# Editing a nanobody against a bacterial WYL domain-containing protein

Target, the WYL domain-containing protein: MNPAICQAIRERRILAFTYDGHPRIVEPHCYGLTRTGKEAIRCYQTGGSGVRPDATPWHLMTVSKMIGLQILEDSFSTSRPGYKRGDEHMTTIFEQL

Starting nanobody, numbered sequentially along its chain: EVQLVESGGGLVQPGGSLRLSCAASDYTSSINVIGWYRQAPGKGREFVAAILLNRVTLYADSVKGRFTISRDNSKNTVYLQMNSLRAEDTAVYYCAATLRGRPSDDYWGQGTQVTVSS

Structure prediction before any mutation:
Amino acid sequence: MNPAICQAIRERRILAFTYDGHPRIVEPHCYGLTRTGKEAIRCYQTGGSGVRPDATPWHLMTVSKMIGLQILEDSFSTSRPGYKRGDEHMTTIFEQL
Amino acid sequence: EVQLVESGGGLVQPGGSLRLSCAASDYTSSINVIGWYRQAPGKGREFVAAILLNRVTLYADSVKGRFTISRDNSKNTVYLQMNSLRAEDTAVYYCAATLRGRPSDDYWGQGTQVTVSS
């Protein structure tokens, strides 16, 4: 569990990182453990690449696959439409909006 | 509409340096990610480096410490300084950009060849 990610969610900070070979700018909404015990972040991608035209910008991304993770000074104001607390894909939630 | 033109590629010996340039026709408030990808023969395209939100830099692990991405705001140009070049850096290098709020819309240059060979 990374407390800096928890704080970033509490403060609504933007995250930047490379994931699956793509630079990503995301709004983190929920941080926790999946059923397989992997740390993951439910996030909404607002910039970068890797989102197909017909795909949702919502992701569940495994923290260990994030390369060069940076928590930015930039922030977002509110959760994105479609966000629901108590993410059903997580067995433990460390922090959420 | 954003148009991207790469330049600066060429043949260089291992350990050498090259500086790639990417000139953008409309490098203004719409672009939130601009950077470099490369594609070696027989391989998929891979991320190299980018500038996000006009100030945050990201690098692929394979180039970190050797490559530096930078930007000249006055010339609508992004640079990739490539030092300590290795044979495995041989590839066509592409400049690419995405627009704010549109991560599925990206613009690509035509590529510039970098060949690292003795």

All structures and binding outcomes here are predictions, with no measured affinities behind them.

## CDR3 and its neighboring loops

In simulations of the complex, the N32Y, R55H, V56W, S104L mutant was predicted to bind less favorably than the starting template. In CDR1, Y32 gained packing and a hydrogen bond at target T46, but CDR2's H55 lost the salt bridge to target D74. W56 still met target L72, while CDR3's L104 traded target R52 and P53 for V51. Several neighboring contacts also vanished, perhaps outweighing the gains.

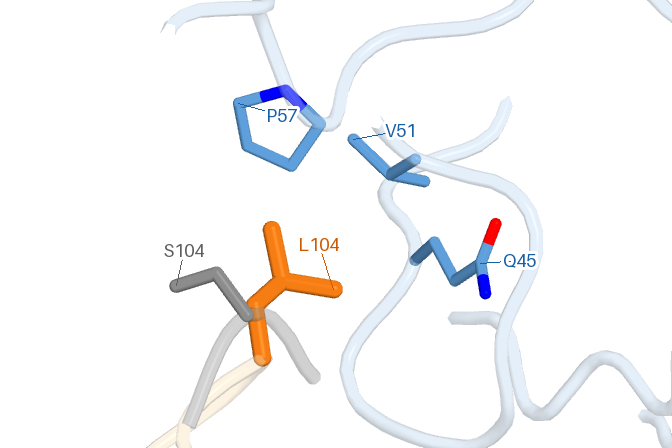
S104L near target Q45, V51 and P57, with the old binder laid onto the new pose (old side chain gray, new orange, target residues blue). Here and below, any dashes link polar atoms that lie close in one sampled model; the text goes by what most predictions agree on, which may be fewer bonds.

With T57N, P103I and S104D in place, the binder was predicted to outperform the template, and replaced it. I103 kept proline's contacts with target Q45, G47 and V51 and added T46 and P57. Unlike proline, isoleucine has a backbone NH, which plausibly enabled its new hydrogen bond to target V51. N57 preserved a backbone bond to target Q70, and D104 retained only target P53.

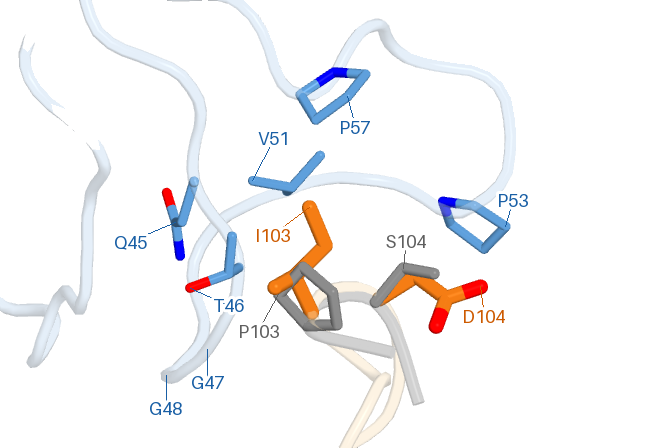
P103I and S104D near target Q45, T46, G47, V51 and P53.

L52S, L53D, Y59A and I103D left the predicted hold on the target far looser, and no reliable pose emerged. Binder L52 had covered target P23 and I25, L53 had met I25, and Y59 had grazed I67. Putting polar or charged groups at three hydrophobic contacts, including I103's, probably cost too much.

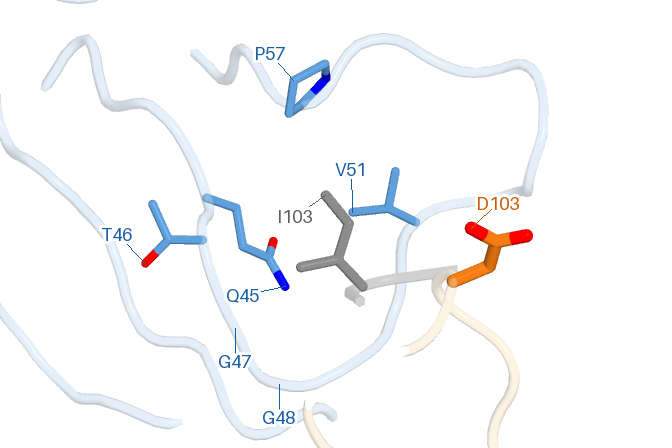
I103D laid onto the earlier design's pose, near target Q45, V51 and P57.

The L53M, L58H, R102L, I103T mutant was also computed to bind far less favorably, without a trustworthy pose. Binder L58 had rested on target F17 and P23. Histidine there and threonine at 103 made two nonpolar contacts more polar, a plausible but unisolated cause.

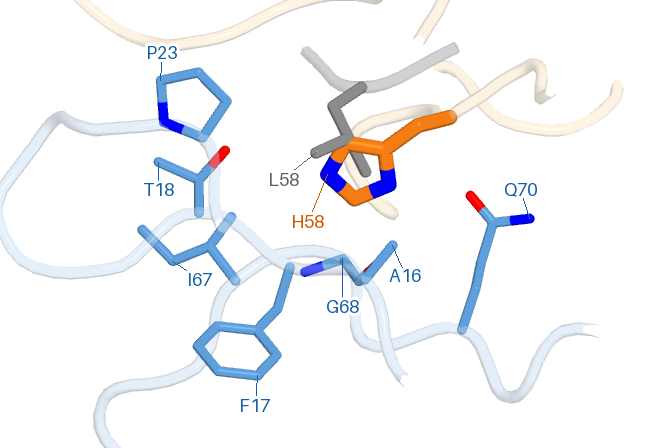
L58H near target A16, F17, T18 and P23.

With L53F, R102Y and D106L, the modelled binder fell far short of the template. F53 added target L72 to its I25 contact, and L106 settled against target S49. Y102 found no lasting partner, though arginine had hardly had one, and binder I103 lost target P57. These small shifts did not explain so large a drop.

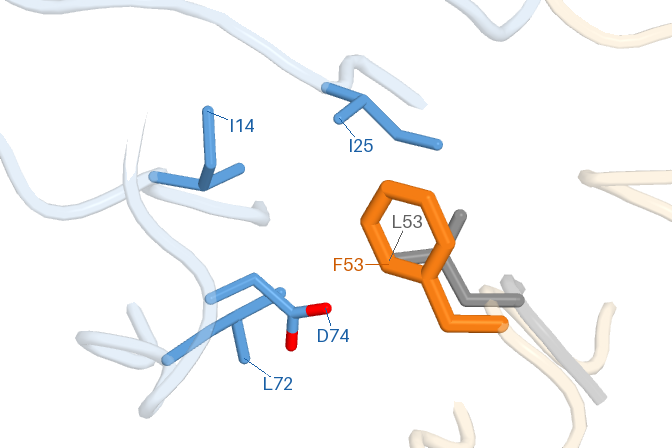
L53F near target I14, I25, L72 and D74.

V33M, R55N, N57Q and I103N loosened the predicted hold. M33 added target G48 and Q57 kept the backbone bond to target Q70, but N55 lost the salt bridge. N103 hydrogen-bonded to the backbone of target Q45 and G47 while giving up packing on T46, G47 and P57. Those bonds may not have repaid the cost of taking an amide out of water.

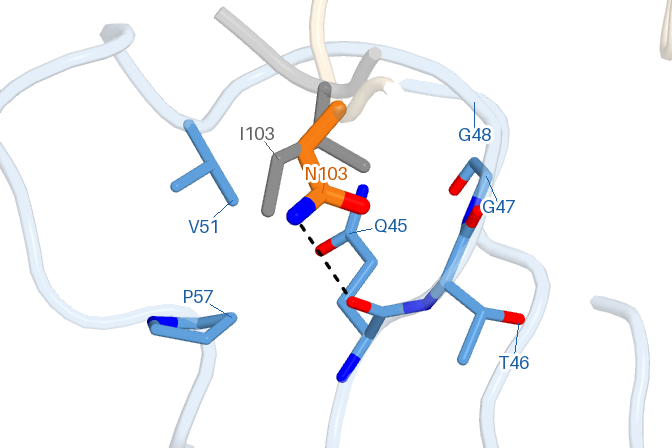
I103N near target Q45, T46, G47, V51 and P57.

In simulations, the L53S, R102S, I103L, D104Y mutant was predicted to bind about as favorably as the template, which stayed. L103 made backbone bonds to both target G50 and V51, and Y104 spread over target V51, R52 and P53. These gains may have offset S53 leaving target I25 and binder R55 losing its salt bridge.

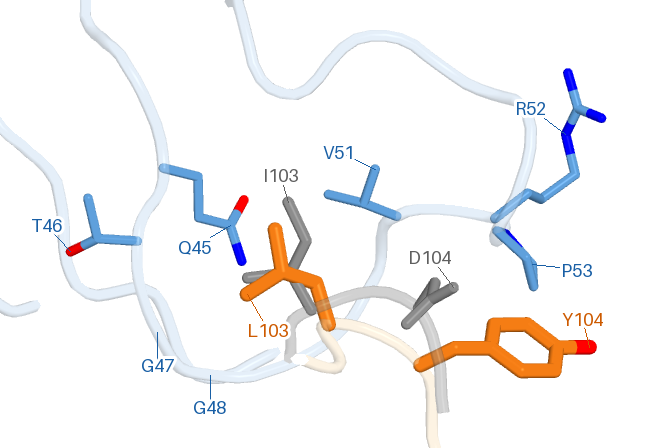
I103L and D104Y near target Q45, G47, V51, R52 and P53.

With T98S, R102S, I103L and D104E, the binder beat the template in the predictions, and all four edits were carried forward. L103 kept all of isoleucine's packing and added the backbone bond to target G50. In CDR3, S98 hydrogen-bonded to the backbone of target G48, S102 stayed peripheral and E104 still touched target P53. The preceding mutant shared R102S and I103L yet only tied, so the accompanying edits apparently mattered.

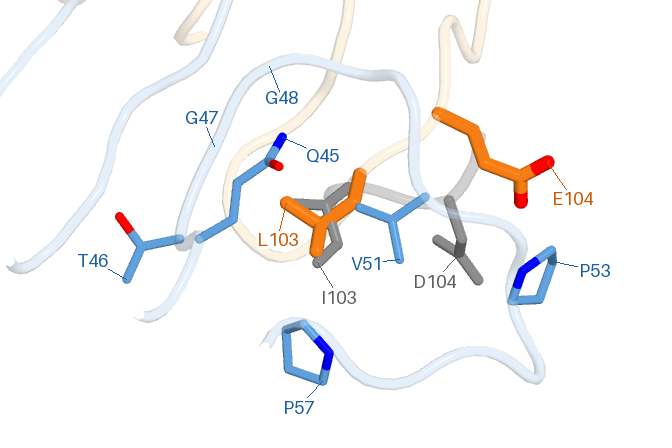
I103L and D104E near target Q45, G47, V51, P53 and P57.

## The surface around target P23 and I25

L52I, V56G, L103I and E104D made the computed hold far looser. I103 reproduced leucine's contacts and D104 added target V51, which pointed suspicion toward CDR2. There, I52 kept target I25 but lost P23, and G56 had no side chain to lay against target L72.

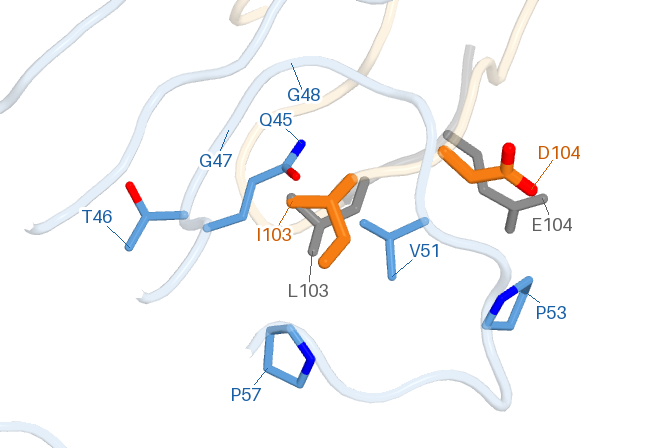
L103I and E104D near target Q45, V51, P53 and P57.

The N32Y, V33M, D105F mutant was predicted to bind more favorably and became the template. The longer M33 reached target I25 as well as P23 and G48. F105 replaced a hydrogen bond to target S49 with packing against S49 and P23, while Y32 remained marginal. Binder Y59 and E104 gained backbone bonds to target T18 and G48, respectively, although S98 and L103 each lost a bond. Fuller nonpolar coverage around target P23 probably helped, but N32Y and V33M had each appeared in a losing mutant.

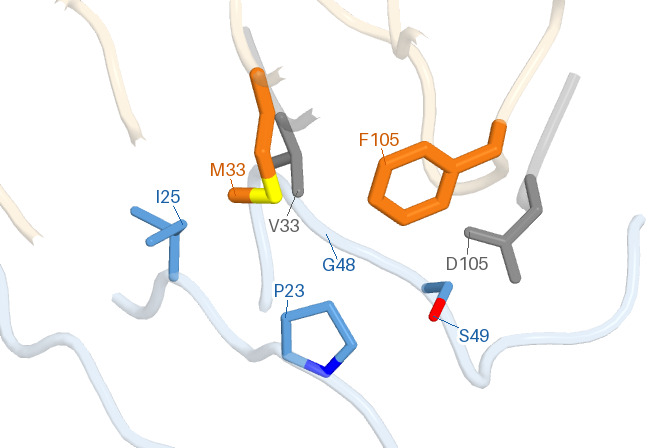
V33M and D105F near target P23, I25, G48 and S49.

With L52Q, L58S and S98G, the binder was predicted to underperform the template by a wide margin. Q52 kept target I25 and bonded to the G48 backbone, but the short S58 lost target A16 and F17, and G98 made no stable contact. Binder M33 also left target P23 and I25, and framework Y37 lost its bond to target S49, suggesting that the disruption had spread.

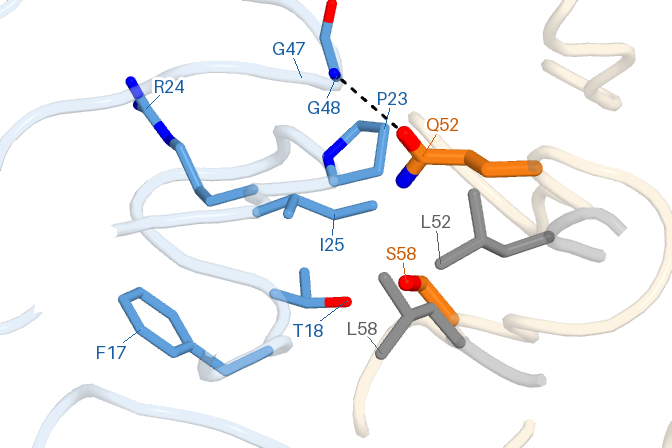
L58S and L52Q near target F17, P23, I25 and G48.

## The target's strands and glycine-rich loop

L58Y, Y59K, S102M and L103I left the modelled hold much looser. Y58 hydrogen-bonded to the backbone of target A16 and G68 but left P23, and K59 lost the bond to target T18. M102 reached target R80, while I103 merely brushed target T46. Isoleucine had packed well there before, so the other edits may have displaced CDR3.

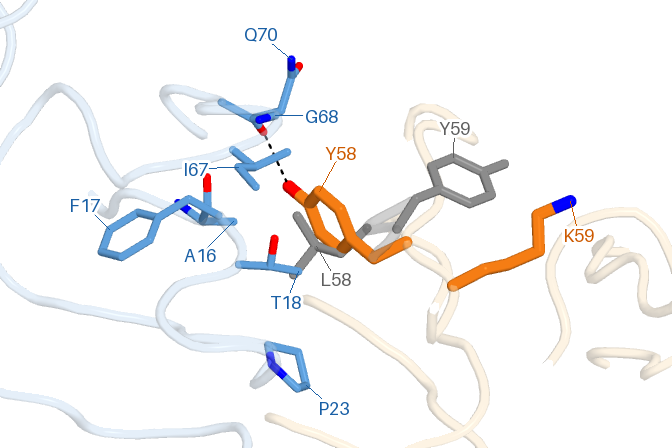
L58Y and Y59K near target A16, F17, T18, P23 and G68.

In simulations, the S98Q, S102N, E104H mutant was computed to bind about as well as the template and was not kept. Q98 gained packing and a hydrogen bond at target G48, while binder M33 lost that residue and F105 lost target S49. N102 stayed marginal, and H104 preserved the bond to target G48, a backbone interaction that many side chains could support.

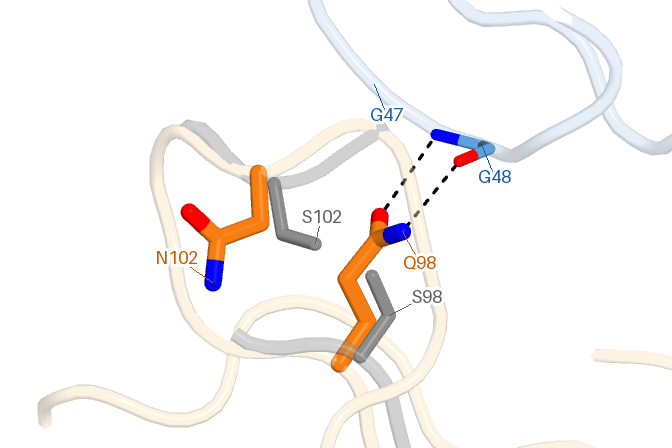
S102N and S98Q near target G47 and G48.

With L58Q, S98N and F105D, the binder trailed the template heavily in the predictions. Q58 bonded to the backbone of target T18 and G68 but lost A16 and P23. N98 bonded to target G48, while D105 lost all of phenylalanine's packing. Again, new hydrogen bonds apparently failed to make up for lost nonpolar contact at target P23.

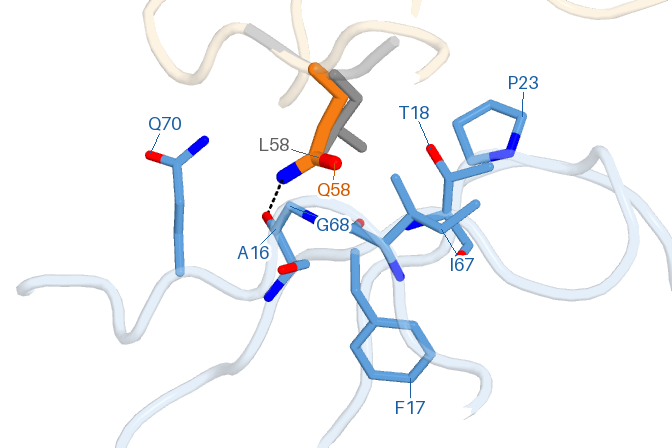
L58Q near target A16, F17, T18, P23 and G68.

Y32W, L52P and E104T loosened the predicted hold greatly. W32 remained marginal, P52 still met target I25, and T104 kept the backbone bond to target G48. The contacts offered little explanation, though proline's rigid backbone could have strained CDR2.

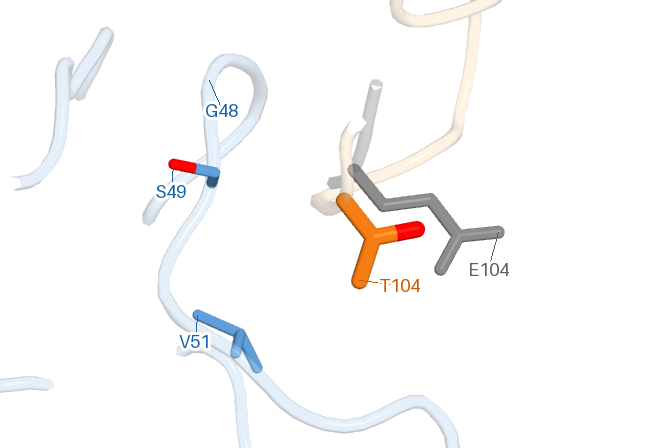
E104T near target G48, S49 and V51.

The M33V, R55G, N57T, E104G mutant was predicted to bind about as favorably as the template, so the template stayed. V33 only grazed target I25, and G55 lost the salt bridge to target D74, which binder N54 hydrogen-bonded instead. T57 and G104 kept their backbone bonds. Neither the methionine nor the salt bridge seemed indispensable in this combination.

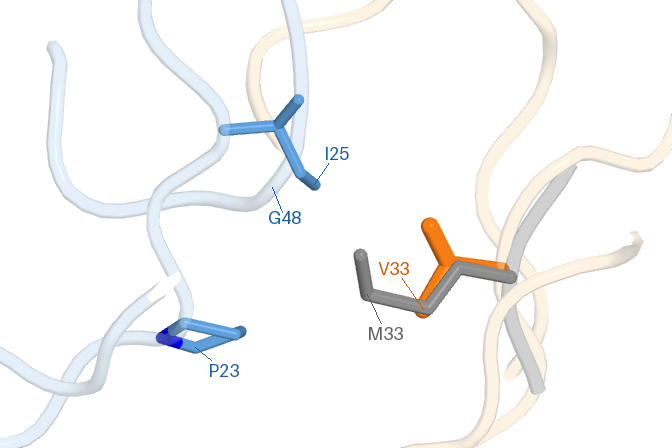
M33V near target P23, I25 and G48.

## The whole interface

The best design carried N32Y, V33M, T57N, T98S, R102S, P103L, S104E and D105F. It was predicted to bind far better than the start, with a confidently modelled interface.

Final sequence: EVQLVESGGGLVQPGGSLRLSCAASDYTSSIYMIGWYRQAPGKGREFVAAILLNRVNLYADSVKGRFTISRDNSKNTVYLQMNSLRAEDTAVYYCAASLRGSLEFDYWGQGTQVTVSS

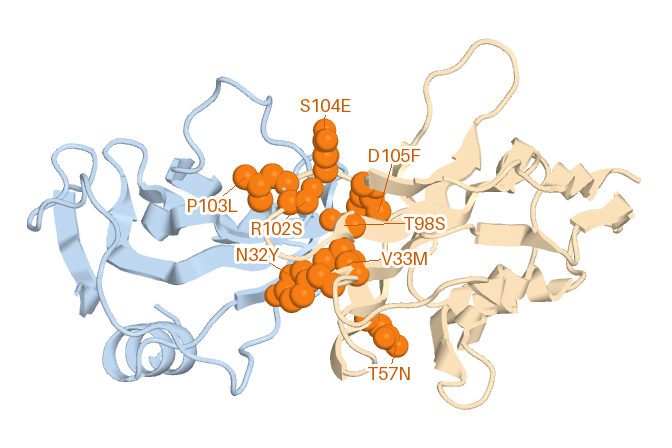
The final complex, with the target pale blue, the binder pale orange and side chains that differ from the start as orange spheres.

The predictions favored nonpolar coverage of the target's A16, F17, P23 and I25 surface, supplied by binder M33, F47, L52, L58 and F105, with V56 on nearby target L72. Leucine looked safest at 52 and 58: every mutant that replaced either fared far worse, although all carried other edits.

Along the target's Q45 to V51 stretch, they favored leucine or isoleucine at binder 103, supported by backbone pairing from CDR3 and framework Y37's hydrogen bond to target S49. Binder 57 and 104 ended up bonding through their backbones and accepted varied side chains, as did the peripheral 102. Binder R55's salt bridge to target D74 appeared replaceable.

The predictions argued against polar or charged residues at binder 52, 58 and 103, against reverting F105 to aspartate, and generally against trading nonpolar packing for extra side-chain hydrogen bonds.